Mutating a helical minibinder against a Clostridium nitroreductase

The target was a nitroreductase from Clostridium, with this sequence: MNETLKNIRNRRSTRAFLPEQLNDTDVQDIIEAGIYSPSATNNQPWHFTVIQRKDIIDRLNDAFKNIASKSENEYIRRFADNEKFHVFYNAPTVVLVSGDKNNEAASVDCAAATENMCIAAESLEIGGCWIGLIAHLLNSEEGAEWVKELEIPEGFRQIHALCLGYKKIQVTNAPKRKENTVNYIK

The starting design was a 66-residue minibinder: MSEEMKELIQLIEEVKKKFPDDPDEGYYVFSLLIMLFGNVVDDDDYQLYYEAEQAYQEYYYKKKYQ

Here is the predicted structure of the unmutated complex.
């Protein structure tokens, strides 16, 4: 099995990160993998905001928890009630992935870019985890000040985030794959 | 096993009891619990945490597609 196939099979959602920051070259390689992703008509409808400042990451977590604390759903309120919880799992690098809001393929194209970044990260022995919950904050009215502070361009909506960091714990078992998801026409 | 991991196990069983005929709502609540406990459980419990996630995914498939 070649290295590409090995990395695809080995990639996991990493939810425990070491505090050490990633080196600049590895981050650049991961982002470049996203930039080189295919897109509908080659529109490349993405924007990547790389956050490596712990104070900003922690403030985003606090803002998320403030919204969660106001939820009528008891399970959502638990995110705010638990002091140990961090929406980015304390990852030292967070990539916010934004899509052109006027492009109907933007969310699909951004997902492809994010998965390319995940495979690139695995090839560098860097863990990754998609975070969808933060997009709810950043696309809300309360998120407008964040979008400005993070310098996300006008005309973009937030799709998700990618947490990146060295793996604190190595997870070796893959989740069981569902059967009967493939048919052949031969 | 830590108190946080014991709490996660208990909450997962409560979800199964609360949504026995609504596997999609049960899975949504389960996913919130997994996200919550991902950096809350002790490092020594992380393998058990991961196994619990996989076990619920198998439970969900049986409820949804069987």
């Amino acid at each position: 099995m070649n290295e590409t196939l090995k990395n695809i099979r080995n990639r996991r959602s990493t939810r425990a990160f070491l505090p050490e920051q990633l080196n600049d070259t590895d981050v650049q390689d991961i982002i470049e993998a996203g930039i080189y992703s295919p897109s509908a008509t080659n529109n490349q409808p993405w924007h990547f905001t790389v956050i490596q400042r712990k104070d900003i990451i922690d403030r985003l977590n606090d803002a998320f928890k403030n919204i969660a604390s106001k939820s009528e759903n008891e399970y959502i309120r638990r995110f705010a009630d638990n002091e140990k919880f961090h929406v980015f799992y304390n990852a030292p690098t967070v990539v916010l992935v934004s899509g052109d809001k006027n492009n109907e393929a933007a969310s699909v194209d951004c997902a492809a870019a994010t998965e390319n970044m995940c495979i690139a990260a695995e090839s560098l022995e860097i863990g990754g985890c998609w975070i969808g919950l933060i997009a709810h904050l950043l696309n809300s009215e309360e998120g407008a000040e964040w979008v400005k502070e993070l310098e996300i361009p006008e005309g973009f909506r937030q799709i998700h985030a990618l947490c990146l960091g060295y793996k604190k714990i190595q997870v070796t078992n893959a989740p069981k794959r569902k059967e009967n998801t493939v048919n052949y026409i031969k | 096993m830590s108190e946080e991991m014991k709490e996660l196990i208990q909450l997962i069983e409560e979800v199964k009891k609360k949504f026995p005929d609504d596997p999609d709502e049960g899975y949504y609540v389960f996913s919130l619990l997994i996200m919550l406990f991902g950096n809350v459980v002790d490092d020594d419990d992380y393998q058990l945490y991961y196994e619990a996630e996989q076990a619920y995914q198998e439970y969900y498939y049986k409820k949804k597609y069987q």

Structures and effects on binding were all estimated by structure prediction, and none was measured.

The binder met the target with three helices. In the first, Glu4, Glu7 and Lys18 formed salt bridges with the target's Lys84, Arg78 and Glu74. The second laid Val29, Leu32, Met35, Leu36, Asn39 and Val40 along a surface rich in aromatic rings, including the target's Tyr75, Phe79, Phe85 and Tyr89. The third ran past the target's Arg15 and its loop from Lys168 to Lys178. Each design was made from, and compared with, the best one so far, called the parent sequence.

The first mutation, Leu36Ala, was predicted to be tolerated, with no clear change in binding. In the binder's second helix, leucine had packed against the target's Arg78, Phe79, Asn82 and Phe85, whereas alanine reached only Phe79. The binder's Lys18 gained a hydrogen bond to the target's Tyr75, and its Asn39 made new contacts with the target's Lys84 and Phe85, which may have compensated. The parent sequence stayed as it was.

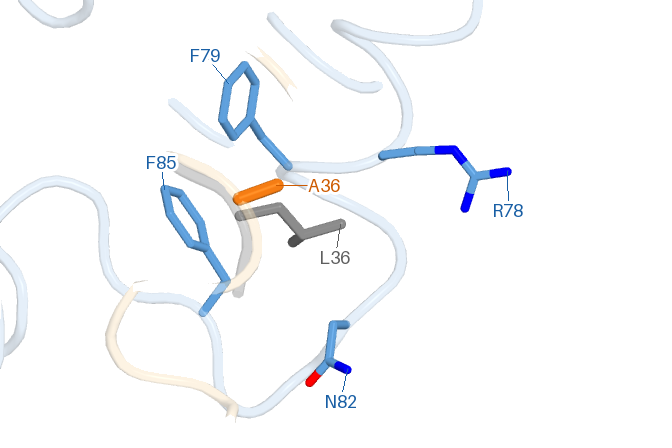
Leu36Ala beside the target's Arg78, Phe79, Asn82 and Phe85, with the old side chain in gray, the new one in orange and target residues in blue. Only one of the repeated predictions is pictured each time, with dashes for its possible hydrogen bonds; the text follows the consensus of the predictions, so the two can differ.

Asn39Tyr together with Tyr49Glu gave a large predicted loss. Asn39, in the second helix, had hydrogen-bonded to the backbone of the target's His86 and rested on its Tyr89, while Tyr49, in the third, had lain against the target's Arg15. The new design could not be placed on the target with confidence. A bulky ring at 39 might have crowded the interface, but either mutation could have been responsible.

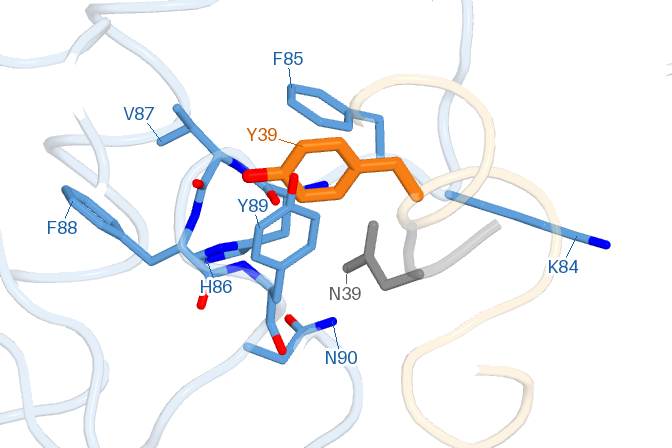
Asn39Tyr, laid onto the earlier design's pose, near the target's loop from Lys84 to Asn90.

Leu32Ile left predicted binding essentially unchanged. Leucine, in the second helix, had packed on the target's Phe79, and isoleucine kept that contact while also reaching the target's Tyr75 and Ile76. The two side chains are equally large and nonpolar, so both plausibly suited this hydrophobic patch. The added contacts brought no evident benefit, and leucine was retained.

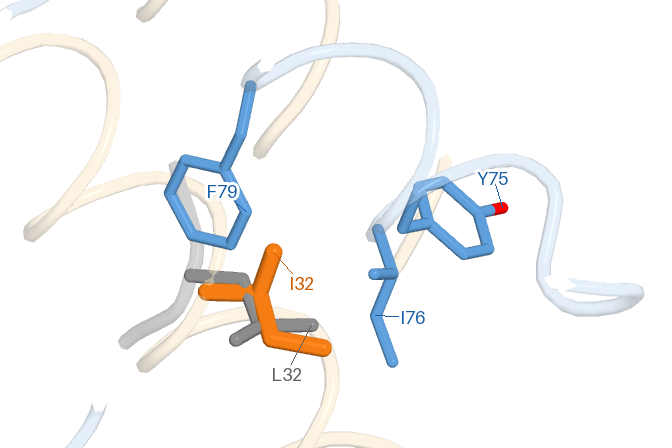
Leu32Ile with the target's Tyr75, Ile76 and Phe79.

Asp43Trp, in the third helix, was predicted to be neutral. Aspartate had formed a salt bridge with the target's Lys168 and touched its Ile169. Tryptophan kept only the Ile169 contact, and the binder's Tyr46 slipped off the target's Ala16. The salt bridge appeared dispensable, as exposed ion pairs often are when water competes for both charges. The mutation was not carried forward.

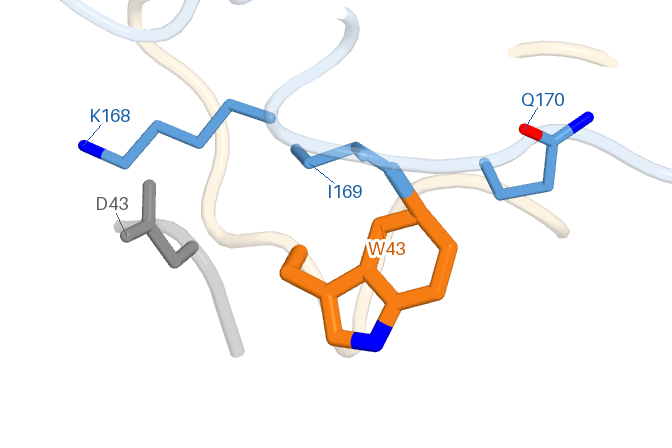
Asp43Trp next to the target's Lys168, Ile169 and Gln170.

The design combining Val40Gln and Tyr49Gly was a far poorer predicted binder. Val40, in the second helix, had nestled against the target's Asn82, Lys84 and Phe85, and Tyr49 against the target's Arg15. No reliable bound structure emerged. Glutamine is longer and more polar than valine, and glycine both removes a ring and tends to weaken a helix. Both designs that replaced Tyr49 fared badly, but each carried a second mutation, so its role remained uncertain.

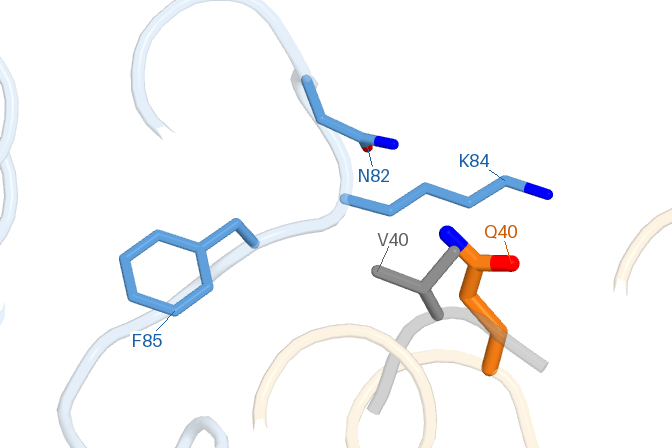
Val40Gln by the target's Asn82, Lys84 and Phe85.

Glu53Tyr was predicted to be damaging. From the third helix, glutamate had formed a salt bridge with the target's Arg15, which tyrosine only grazed. The binder's Tyr46 also lost contact with the target's Ala16. The result suggested that a negative charge near this arginine was worth more than an aromatic ring.

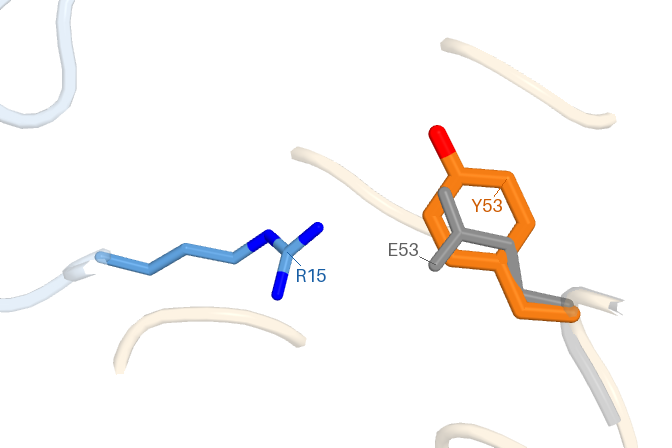
Glu53Tyr and the target's Arg15, with the old binder laid onto the new pose.

With Met35Gln, in the second helix, the outcome was a predicted loss. Methionine had packed on the target's Phe79 and Leu133, with a backbone hydrogen bond to its Tyr89. Glutamine kept the hydrogen bond and Leu133 but lost Phe79, as did the binder's Leu32. Meanwhile the binder's Leu33, Phe37 and Tyr46 picked up the target's Tyr75, Phe79 and Arg15, respectively. The helix seemed to have settled differently, and perhaps less snugly, on the aromatic patch.

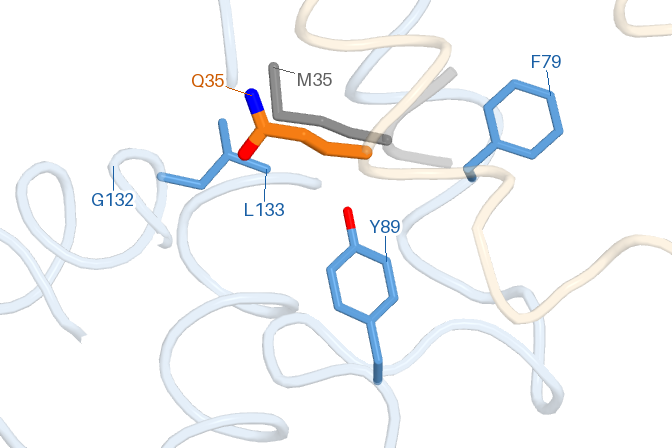
Met35Gln among the target's Phe79, Tyr89, Gly132 and Leu133.

Gln54Asn made no appreciable difference to predicted binding. Both amides, projecting from the third helix, rested against the target's Pro175, so this contact apparently did not need the extra methylene of glutamine. The parent sequence was kept.

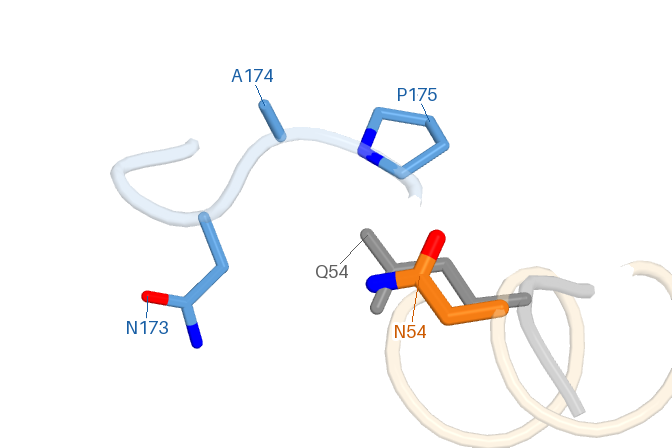
Gln54Asn alongside the target's Asn173, Ala174 and Pro175.

Pairing Leu32Asp with Gln57Ile produced a poorer predicted binder. Aspartate gave up leucine's packing on the target's Phe79 and merely brushed its Asn73. In the third helix, isoleucine sat on the target's Pro175, which glutamine had hardly reached. The binder's Leu33 and Leu36 gained contact with the target's Tyr75, and its Phe37 with the target's Phe79. A charge facing a nonpolar patch was a plausible cause, although the two mutations were not separated.

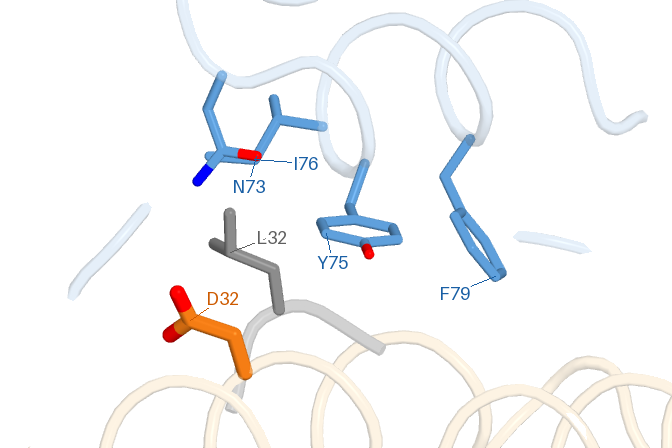
Leu32Asp near the target's Asn73, Tyr75, Ile76 and Phe79.

Leu32Thr, made alone, brought a predicted loss. Threonine touched the target's Ile76 instead of Phe79, and the binder's Asn39 gained packing on the target's His86. Set beside the tolerated isoleucine, this suggested that position 32 needed a nonpolar side chain large enough to reach the target's Phe79.

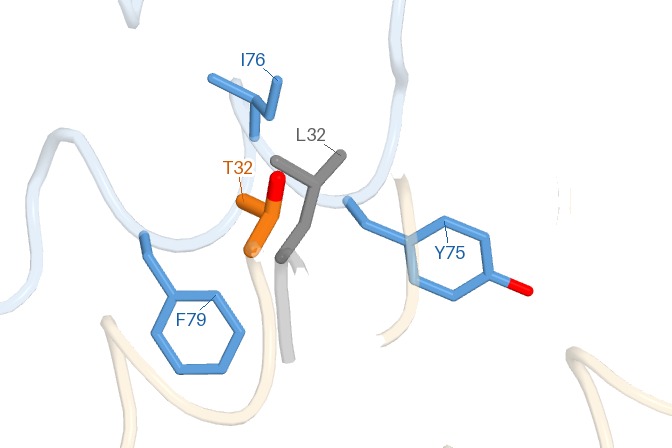
Leu32Thr facing the target's Tyr75, Ile76 and Phe79.

Met35Glu was predicted to be damaging. Like glutamine, glutamate preserved the backbone hydrogen bond to the target's Tyr89 and the contact with its Leu133, but both it and the binder's Leu32 came away from the target's Phe79. The binder's Phe37 met that ring instead, and its Leu33 and Leu36 met the target's Tyr75. Since the amide and the acid behaved alike, their shared length and polar tip probably mattered more than charge.

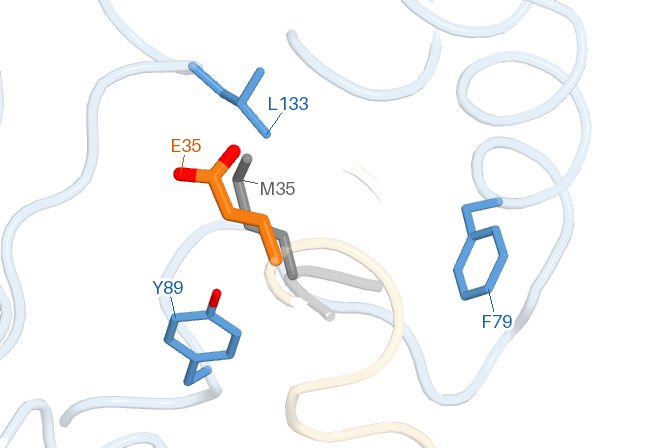
Met35Glu with the target's Phe79, Tyr89 and Leu133.

Gly38Leu, in the second helix, caused a large predicted loss. Glycine had made only glancing contact with the target's Arg15 and Tyr89, and with leucine the binder had no dependable position on the target. Glycine may have been valuable for the room it left, or for a backbone shape that leucine adopts poorly. Evidently a residue with little contact could still be important.

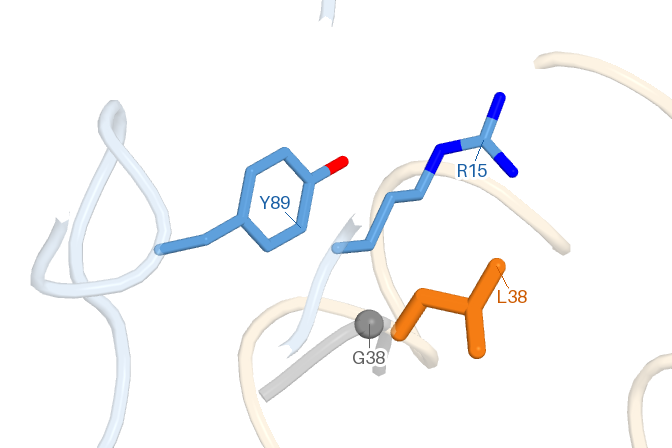
Gly38Leu close to the target's Arg15 and Tyr89.

Met35Asp gave a predicted gain and became the parent sequence. Aspartate kept methionine's packing on the target's Phe79 and Leu133 and the backbone hydrogen bond to its Tyr89, so the contacts alone did not explain the gain. Being shorter than glutamate or glutamine, it may have fitted a polar group here without disturbing the packing on Phe79, while bringing negative charge near the target's Arg15.

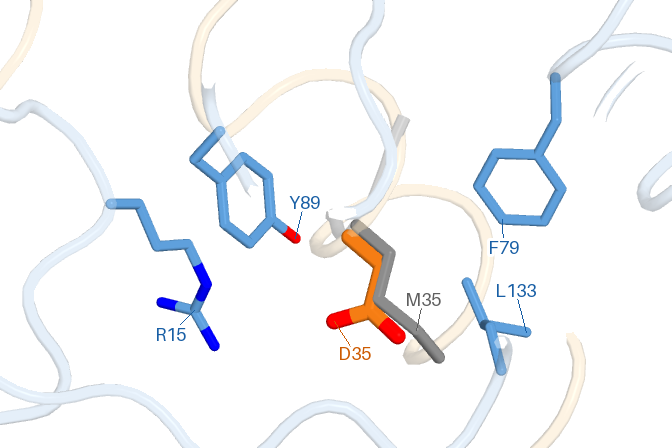
Met35Asp surrounded by the target's Arg15, Phe79, Tyr89 and Leu133.

Asn39Gly was predicted to be advantageous, and it too was carried forward. In the parent sequence, asparagine had packed on the target's Tyr89, while glycine only skimmed that residue and the target's Arg15. The binder's Asp35 now formed a salt bridge with Arg15, although its Val40 lost contact with the target's Asn82. Removing the side chain may have let the ion pair close, which would be consistent with the earlier suspicion that tyrosine was too bulky here.

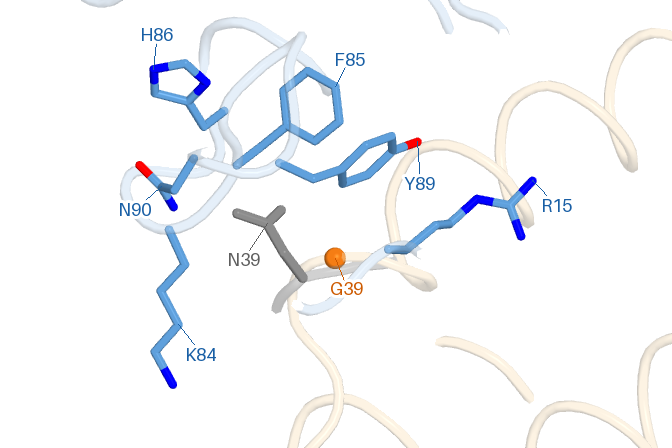
Asn39Gly near the target's Arg15, Lys84, Phe85, His86, Tyr89 and Asn90.

Leu36Ile with Gln54Asp was predicted to be severely damaging. Isoleucine held on to the target's Arg78 and Phe79 but lost leucine's contacts with its Asn82 and Phe85. Aspartate packed on the target's Pro175, whereas glutamine in this parent sequence had just grazed the target's Lys176. Alanine at 36 had shed those contacts and more without penalty, so lost packing was an incomplete explanation. Isoleucine's branch next to the backbone or the new charge at 54 might have been responsible, and the pair was dropped.

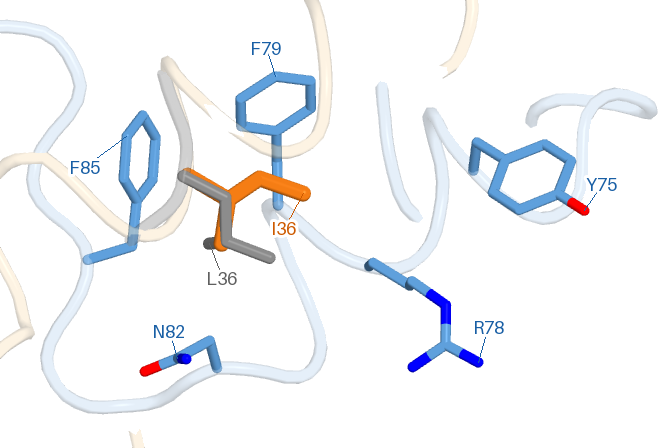
Leu36Ile against the target's Tyr75, Arg78, Phe79, Asn82 and Phe85.

The design carrying Val29Ala and Tyr61Trp was a better predicted binder and became the parent sequence. In the second helix, alanine kept valine's contact with the target's Tyr75, and the binder's Val15 and Leu33 now reached that ring too. In the third, tryptophan packed on the target's Lys178, where tyrosine had no lasting contact in the preceding design. The smaller residue may have let Tyr75 settle closer, and a broad indole suits the long side chain of lysine, but neither mutation could be credited alone.

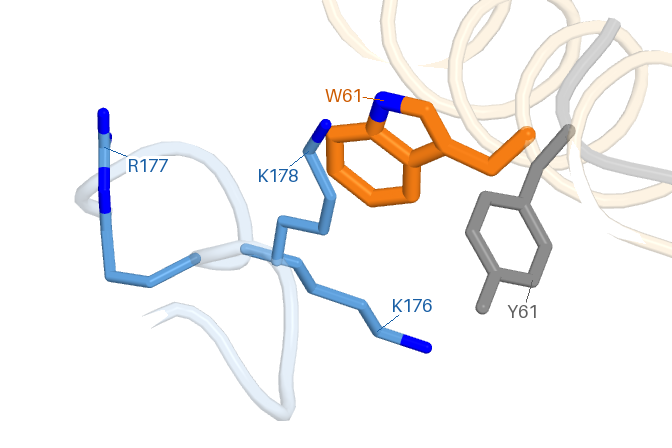
Tyr61Trp beside the target's Lys176, Arg177 and Lys178.

Asp43Glu was predicted to be tolerated, without a gain, and was not adopted. Glutamate stayed on the target's Ile169 but lost aspartate's salt bridge with its Lys168, while the binder's Tyr46 gained contact with the target's Val171. As with tryptophan, this position appeared undemanding.

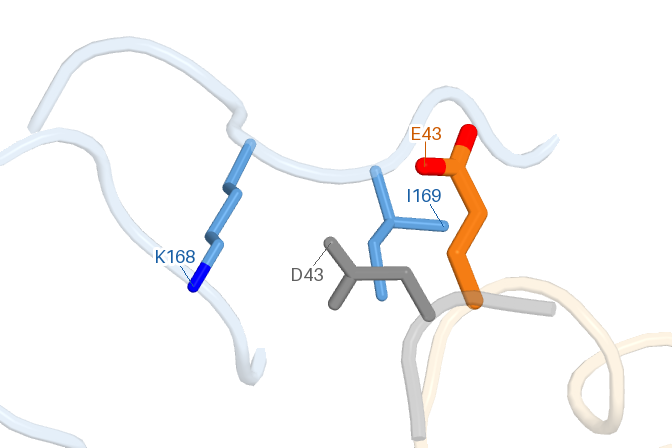
Asp43Glu by the target's Lys168 and Ile169.

The best design overall carried Val29Ala, Met35Asp, Asn39Gly and Tyr61Trp. It was a far better predicted binder than the starting design, with a confidently modelled interface, and its sequence was: MSEEMKELIQLIEEVKKKFPDDPDEGYYAFSLLIDLFGGVVDDDDYQLYYEAEQAYQEYYWKKKYQ

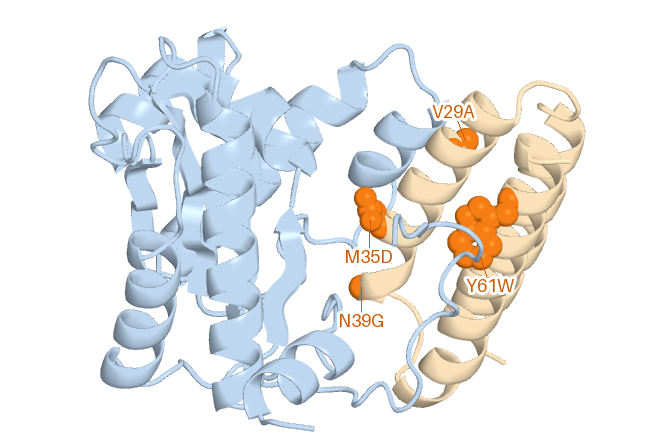
The final complex, with the target in pale blue, the binder in pale orange and the side chains that differ from the start as orange spheres.

Taken together, the predictions favored a binder that covered the target's Tyr75 and Phe79 with nonpolar side chains and offered negative charge to its Arg15. On the binder, that meant leucine or isoleucine at 32, supported by Val15, Leu33, Leu36 and Val40, along with a short acid at 35 and glycine at 38 and 39. Alanine at 29 and tryptophan at 61 were favored as a pair. The binder's Glu4, Glu7, Lys18 and Glu58 formed salt bridges with the target's Lys84, Arg78, Glu74 and Lys176 in the final model, though none was tested. Position 43 was permissive, 36 accepted alanine, and 54 accepted asparagine.

The predictions argued against small polar residues at binder position 32, glutamine or glutamate at 35, and bulk at 38. They also disfavored tyrosine in place of Glu53, although that residue's salt bridge was absent from the final model. Asn39Tyr, Val40Gln, Leu36Ile, Gln54Asp and the replacements of Tyr49 remained suspect, having appeared only in pairs with large predicted losses.